Q: A methionine at the very start of the target's chain lies in the site this nanobody faces. The target is a bacterial dinitrogenase iron-molybdenum cofactor biosynthesis domain-containing protein.

Target: MKVCIPVQENKGLESIAYNHFGSAPFFLIYDLESEQIKVIENEDLHHAHGMCQPLKALGGEMVDAILVGGIGAGALMKLSNQGIKAYRVANETVLKNIERLKRNELAEFSMNNSCDHHDCGH

Starting nanobody: QVQLVESGGGLVQAGGSLRLSCAASGYIDSIYKMGWYRQAPGKERELVAGIWWSDGNTYYADSVKGRFTISRDNAKNTVYLQMNSLKPEDTAVYYCAAKFLSPYNKTYWGQGTQVTVSS

Structure prediction before any mutation:
């Protein structure tokens, strides 16, 4: 299982999970099987309204899940169409949130509880 | 151990249909995804269709949308792939995959089943 965790600063597994997917400057990609970490810059950070490209923001990385404090409905829909789920996390370390994911303790975002329709994708 | 048993492959003419099935058996506590991948000669294995086990949400590669339908039977830990309007470019070995979150975060693969679409 590969997961993406939006972060403000790259501090590896000690990075704090970020509150919003679309405005995160970095994505930490963690492979639960290999335990390898990759950090990428958000290529969609300064998109025009209605031009959200969440798959471009991931830089072509194929992930199973996003761990984030909030995500816009448009981004959530586009990711869901590619088999990517988003899970809600608090402002805790990436490591702690990965452990909670393994224990099935994270709530999934749905279209009814996403953050804001204007973040990504009309 | 986990075993994936695939069935339903074969030879079919273009425009025809096939139905694949894949059953997961053994120690199957925490499947979070099951799906189908395919690999044509000289190409990389690619996603065809998948389903999230918790809620039944389905997803498809663009090349098969509207022609293929994935479905599941939760009681049997089985997925089905209904393949309609088959094209010669659908010719490949089709692999079932089951993904487990716990205890080892593993992906298990079937042995593959050949699908050949003749023009």
């Amino acid at each position: 299982m590969k997961v993406c965790i939006p972060v403000q600063e790259n501090k590896g597994l000690e990075s704090i999970a970020y509150n919003h997917f679309g405005s995160a400057p970095f994505f930490l990609i963690y492979d639960l099987e290999s335990e390898q970490i990759k950090v990428i810059e958000n290529e969609d950070l300064h998109h025009a309204h209605g031009m959200c490209q969440p798959l471009k923001a991931l830089g072509g990385e194929m992930v199973d899940a996003i761990l984030v404090g909030g995500i816009g409905a448009g981004a959530l829909m586009k990711l869901s169409n590619q088999g990517i789920k988003a899970y809600r996390v608090a402002n805790e370390t990436v490591l702690k949130n990965i452990e909670r994911l393994k224990r099935n303790e994270l709530a999934e975002f749905s279209m009814n509880n996403s953050c804001d329709h204007h973040d990504c994708g009309h | 151990q986990v075993q994936l048993v695939e069935s339903g492959g074969g030879l079919v003419q273009a425009g025809g249909s096939l139905r694949l099935s894949c059953a997961a058996s053994g120690y199957i506590d925490s499947i979070y995804k099951m799906g189908w991948y395919r690999q044509a000669p000289g190409k990389e294995r690619e996603l065809v269709a998948g389903i999230w086990w918790s809620d039944g949400n389905t997803y498809y590669a663009d090349s098969v949308k509207g022609r293929f339908t994935i479905s599941r039977d939760n009681a049997k830990n089985t997925v089905y792939l209904q393949m309609n309007s088959l094209k010669p470019e659908d010719t490949a070995v089709y692999y079932c995959a089951a993904k487990f979150l716990s205890p080892y975060n593993k992906t298990y693969w079937g042995q593959g089943t050949q699908v050949t679409v003749s023009s």

How do they meet?

A: The structures, and every verdict on whether binding rises, falls or holds, come from computation rather than measurement. Numbering is sequential along each chain, with no antibody scheme. The binder's Y32 and L101 rest on target M1, its K33 and K99 form salt bridges with target D64, and its W52 and Y59 lie against the loop at target G83. Each round is compared with the best design so far, the reference.

Q: Would you expect N105F, in CDR3, to loosen the binder's hold?

A: No, it is predicted to tighten it. The asparagine touches only target L32. Phenylalanine keeps that contact, reaches target K102 and makes a backbone-to-backbone hydrogen bond with target M1. The ring probably suits the leucine and the lysine's hydrocarbon stem better than a small amide does. N105F enters the reference.

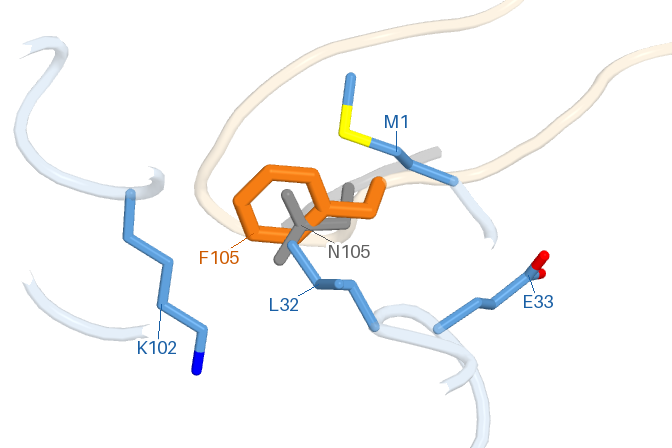
N105F near target M1, L32, E33 and K102, with the old side chain gray, the new one orange and target residues blue. Throughout, dashed lines are the polar contacts of just the one model drawn; some don't hold up in repeat predictions, and the text doesn't count them.

Q: Say whether K106I, next door, hurts or helps.

A: Neither, by prediction. The lysine leans on target E33, whereas isoleucine only grazes it, so that contact seems to count for little here. The reference keeps K106.

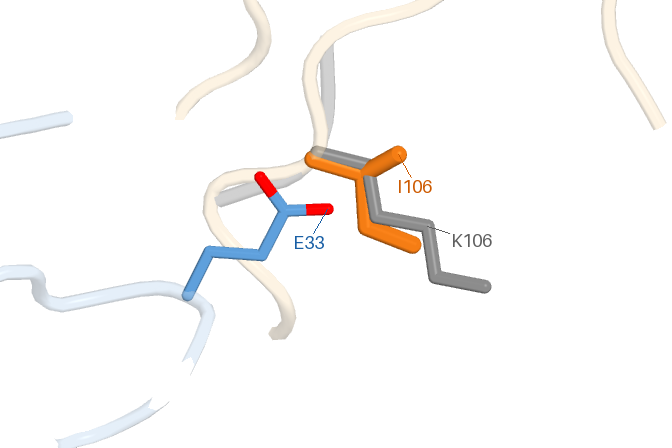
K106I beside target E33.

Q: Would the nanobody bind better or worse after Y32M, in CDR1?

A: Far worse, according to the prediction. The tyrosine lies against target M1 and D64 and hydrogen-bonds to D64. With methionine, no reliable complex emerges. A flexible chain may be a poor substitute for a flat ring, and Y32 stays.

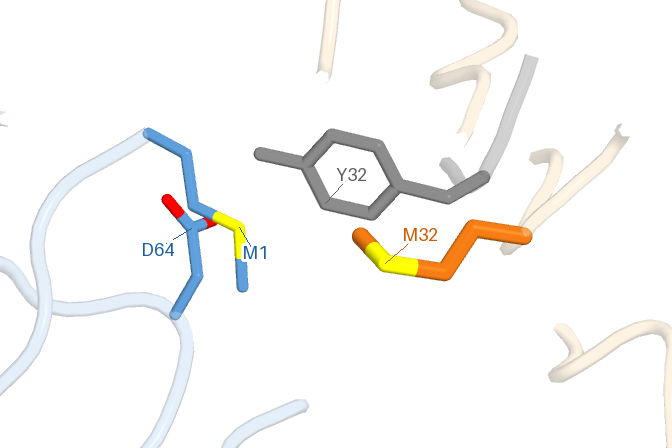
Y32M with target M1 and D64.

Q: What happens to binding with I28T in CDR1 and W52F in CDR2 together?

A: It is predicted to go up. Position 28 has no lasting contact with the target either way. At 52, tryptophan touches target G83 and K85 and hydrogen-bonds to the G83 backbone. Phenylalanine gives up that bond but also reaches target S80 and I84. Meanwhile, binder Y32 gains contact with target K85 and hydrogen bonds to the backbone of D64 and K85. The smaller ring may seat more snugly, but neither edit is tested alone, so they share the credit. Both are carried forward.

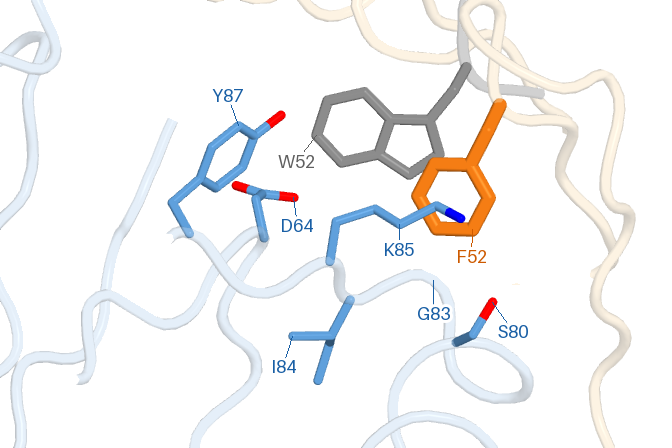
W52F among target D64, S80, G83, I84, K85 and Y87.

Q: Can you tell me whether Y32F damages the interface?

A: No, predicted binding holds about level. Losing the hydroxyl removes the hydrogen bonds to the target backbone, but the ring still covers target M1, D64 and K85 and now touches Y87. Elsewhere, binder S54 gains a hydrogen bond to target E108, and binder F105 loses touch with target L101. Set beside Y32M, this suggests the ring matters more than the hydroxyl. The reference is unchanged.

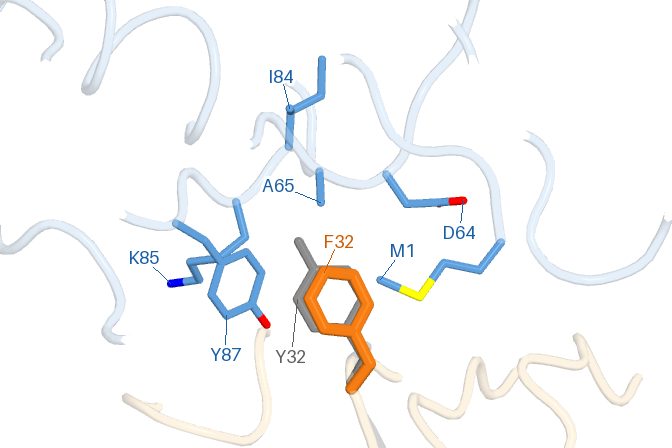
Y32F among target M1, D64, A65, I84, K85 and Y87.

Q: Would you expect F52Y to weaken the grip?

A: Yes, the predicted grip weakens sharply. Phenylalanine nestles against target S80, G83, I84 and K85, while the tyrosine variant finds no dependable placement. The hydroxyl at the ring's tip may lack room or a hydrogen-bond partner. F52 stays.

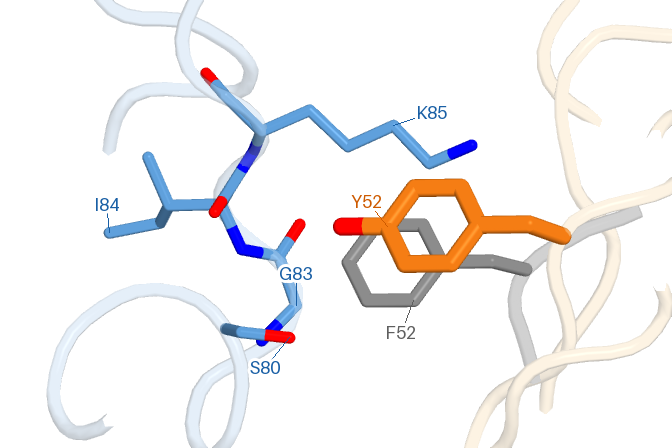
F52Y with target S80, G83, I84 and K85.

Q: Does D29F, in CDR1, hurt or help?

A: It is predicted to hurt badly. The aspartate has no persistent contact with the target, yet the variant cannot be docked with any certainty. The contacts don't explain this, though an effect on the loop's shape is possible. D29 is kept.

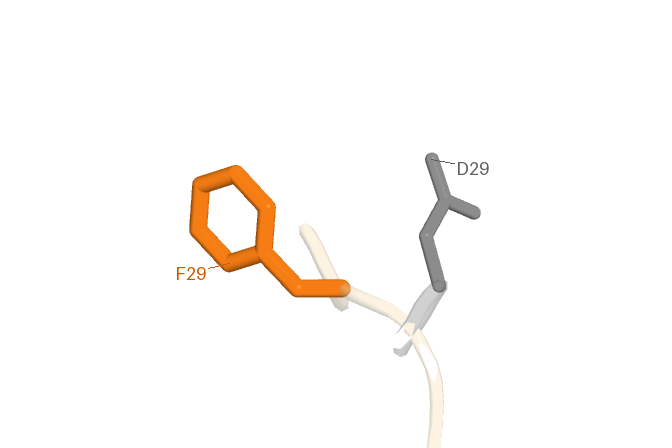
D29F laid onto the earlier design's pose, with no target residue close enough to draw.

Q: Is binding better or worse after Y59R, in CDR2?

A: Much worse, as modelled. The tyrosine lies across target N81, Q82 and G83, where a helix ends in a loop. Arginine leaves the binding arrangement unresolved. That stretch has no acidic side chain to welcome a positive charge, and may need a ring's broad face. The edit is dropped.

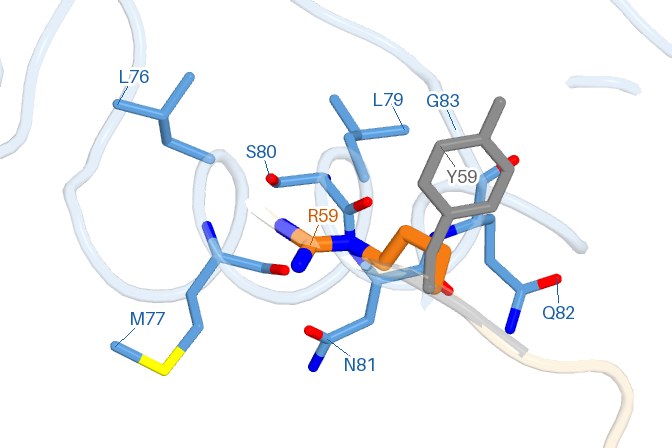
Y59R laid onto the earlier design's pose, near target L76, M77, L79, S80, N81, Q82 and G83.

Q: What happens in the Y59G variant?

A: Predicted binding falls steeply. Glycine removes the side chain covering target N81, Q82 and G83, and no convincing complex forms. Since this edit adds neither bulk nor charge, losing the tyrosine looks harmful in itself. Y59 remains.

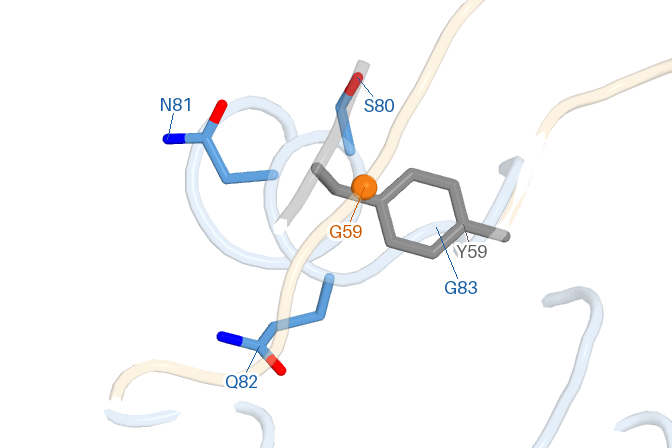
Y59G with target S80, N81, Q82 and G83.

Q: Does F52Q damage the interface?

A: Yes, binding is expected to suffer heavily. With glutamine replacing the ring that spans target S80, G83, I84 and K85, the model cannot place the nanobody securely. A flexible amide probably offers too little flat, nonpolar surface. It is not adopted.

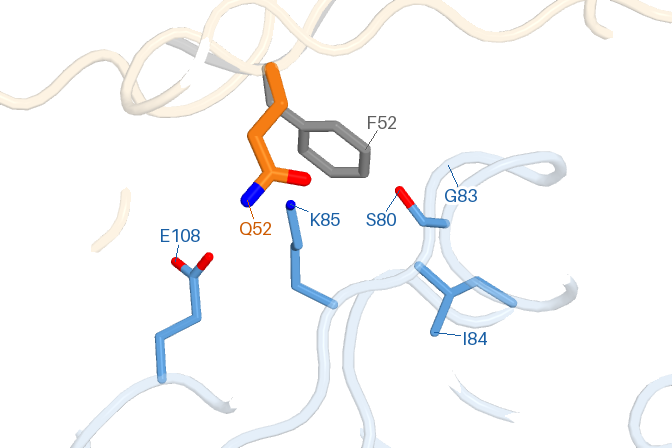
F52Q laid onto the earlier design's pose, near target S80, G83, I84, K85 and E108.

Q: Would Y59N loosen the hold?

A: Yes, the computed hold is far weaker. Asparagine could in principle hydrogen-bond with target N81 or Q82, but it is much shorter than the tyrosine resting there, and no trustworthy pose results. Polarity alone seems no replacement for the ring, so the reference stands.

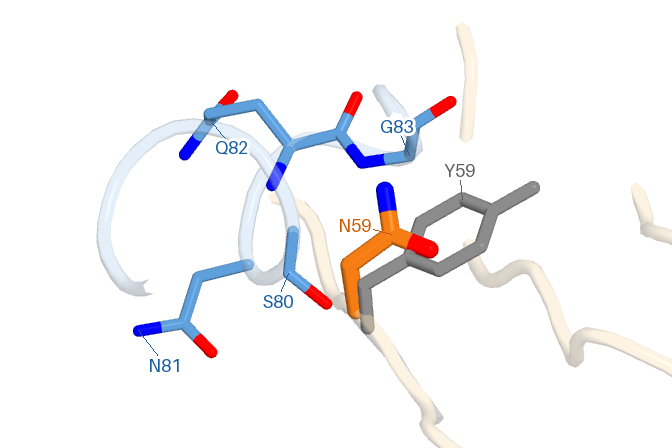
Y59N laid onto the earlier design's pose, near target S80, N81, Q82 and G83.

Q: Say whether F52E hurts or helps.

A: It hurts greatly, in the prediction. Target K85 might seem a natural partner for glutamate, yet the modelled complex is too uncertain to show any pairing. The edit removes the ring and puts a charge where it would probably be partly buried, which is costly. F52 is retained.

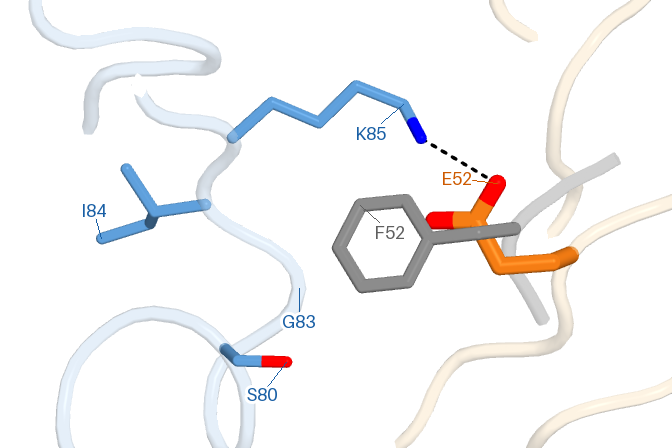
F52E with target S80, G83, I84 and K85.

Q: Would the nanobody bind better or worse after K99L, in CDR3?

A: Better, by prediction. The lysine's salt bridge with target D64 goes, but leucine still touches D64 and adds nonpolar contact with target M1. Binder K106 gains contact and a salt bridge with target E33, while binder Y32 loses its bond to the target K85 backbone and binder F105 parts from target L101. Binder K33 is also placed to pair with D64, so covering the methionine may be worth more than another charge. K99L joins the reference.

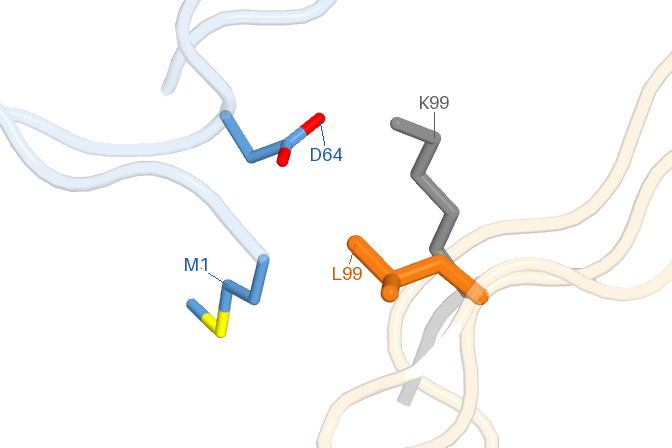
K99L with target M1 and D64.

Q: What happens with Y59N and K106L together?

A: Predicted binding drops a long way. The pair removes both the ring over target N81, Q82 and G83 and the salt bridge to target E33, leaving no credible docking. Y59N alone does similar harm on the previous reference, so this says little about K106L. Neither is kept.

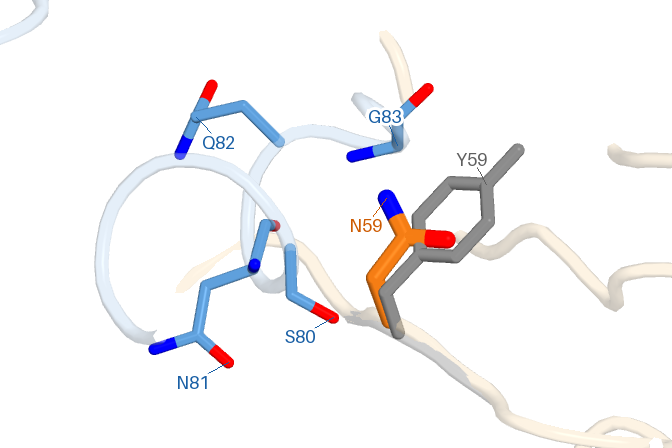
Y59N laid onto the earlier design's pose, beside target S80, N81, Q82 and G83.

Q: Can you tell me whether F105W damages the interface?

A: No, it is predicted to benefit binding. Like phenylalanine, tryptophan presses against target M1, L32 and K102 and keeps the backbone hydrogen bond with M1. Binder Y32 loses its bond to the target D64 backbone. No new partner explains the gain, though the larger ring may cover the same patch more fully. F105W is carried forward.

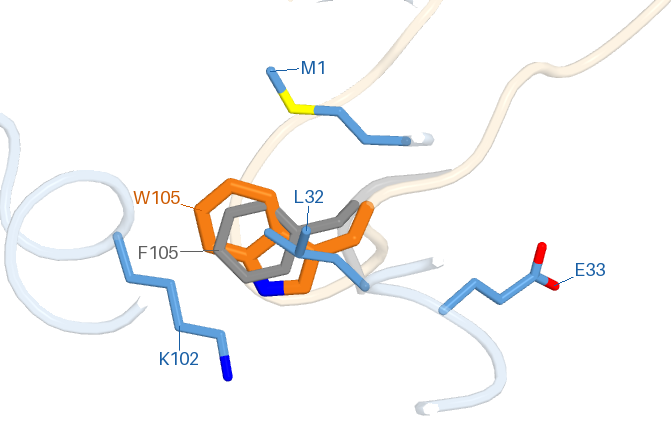
F105W near target M1, L32, E33 and K102.

Q: Would you expect F52L to loosen the hold?

A: Yes, the predicted hold is much looser. Leucine touches target G83 and K85, just as phenylalanine does in this reference. Binder Y32 trades a hydrogen bond to target Y87 for one to the D64 backbone and contact with K85, and binder S54 bonds to target K85. These shifts don't account for so large a loss. A branched side chain may simply fit this surface less well than a flat ring. F52 stays.

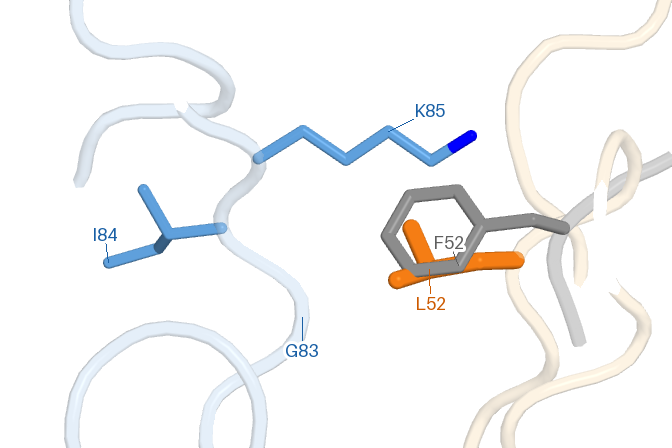
F52L with target G83, I84 and K85.

Q: Which design comes out best?

A: The one carrying I28T, W52F, K99L and N105W, which is predicted to bind far better than the start, with a confidently modelled interface.

Its sequence: QVQLVESGGGLVQAGGSLRLSCAASGYTDSIYKMGWYRQAPGKERELVAGIFWSDGNTYYADSVKGRFTISRDNAKNTVYLQMNSLKPEDTAVYYCAALFLSPYWKTYWGQGTQVTVSS

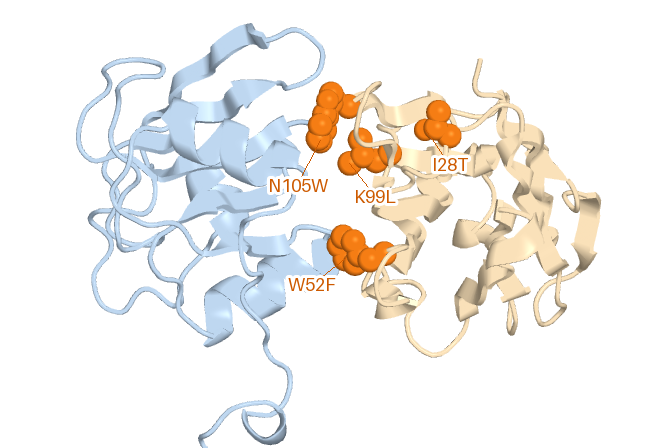
The final complex, with the target pale blue, the binder pale orange and side chains that differ from the start as orange spheres.

Q: What does this target want from a binder?

A: The predictions favor nonpolar cover around target M1: leucine at binder 99, alongside L101, a large aromatic at 105, preferably tryptophan, and tyrosine or phenylalanine at 32. Around target G83, they favor phenylalanine at binder 52, where tryptophan also serves, and tyrosine at 59.

Salt bridges join binder K33 to target D64, binder D55 to target K85 and binder K106 to target E33. The first two go untested, and 106 tolerates isoleucine in an earlier design.

The predictions argue against methionine at binder 32, against tyrosine, glutamine, glutamate or leucine at 52, and against arginine, glycine or asparagine at 59. They also disfavor phenylalanine at 29, even though the aspartate there makes no steady contact.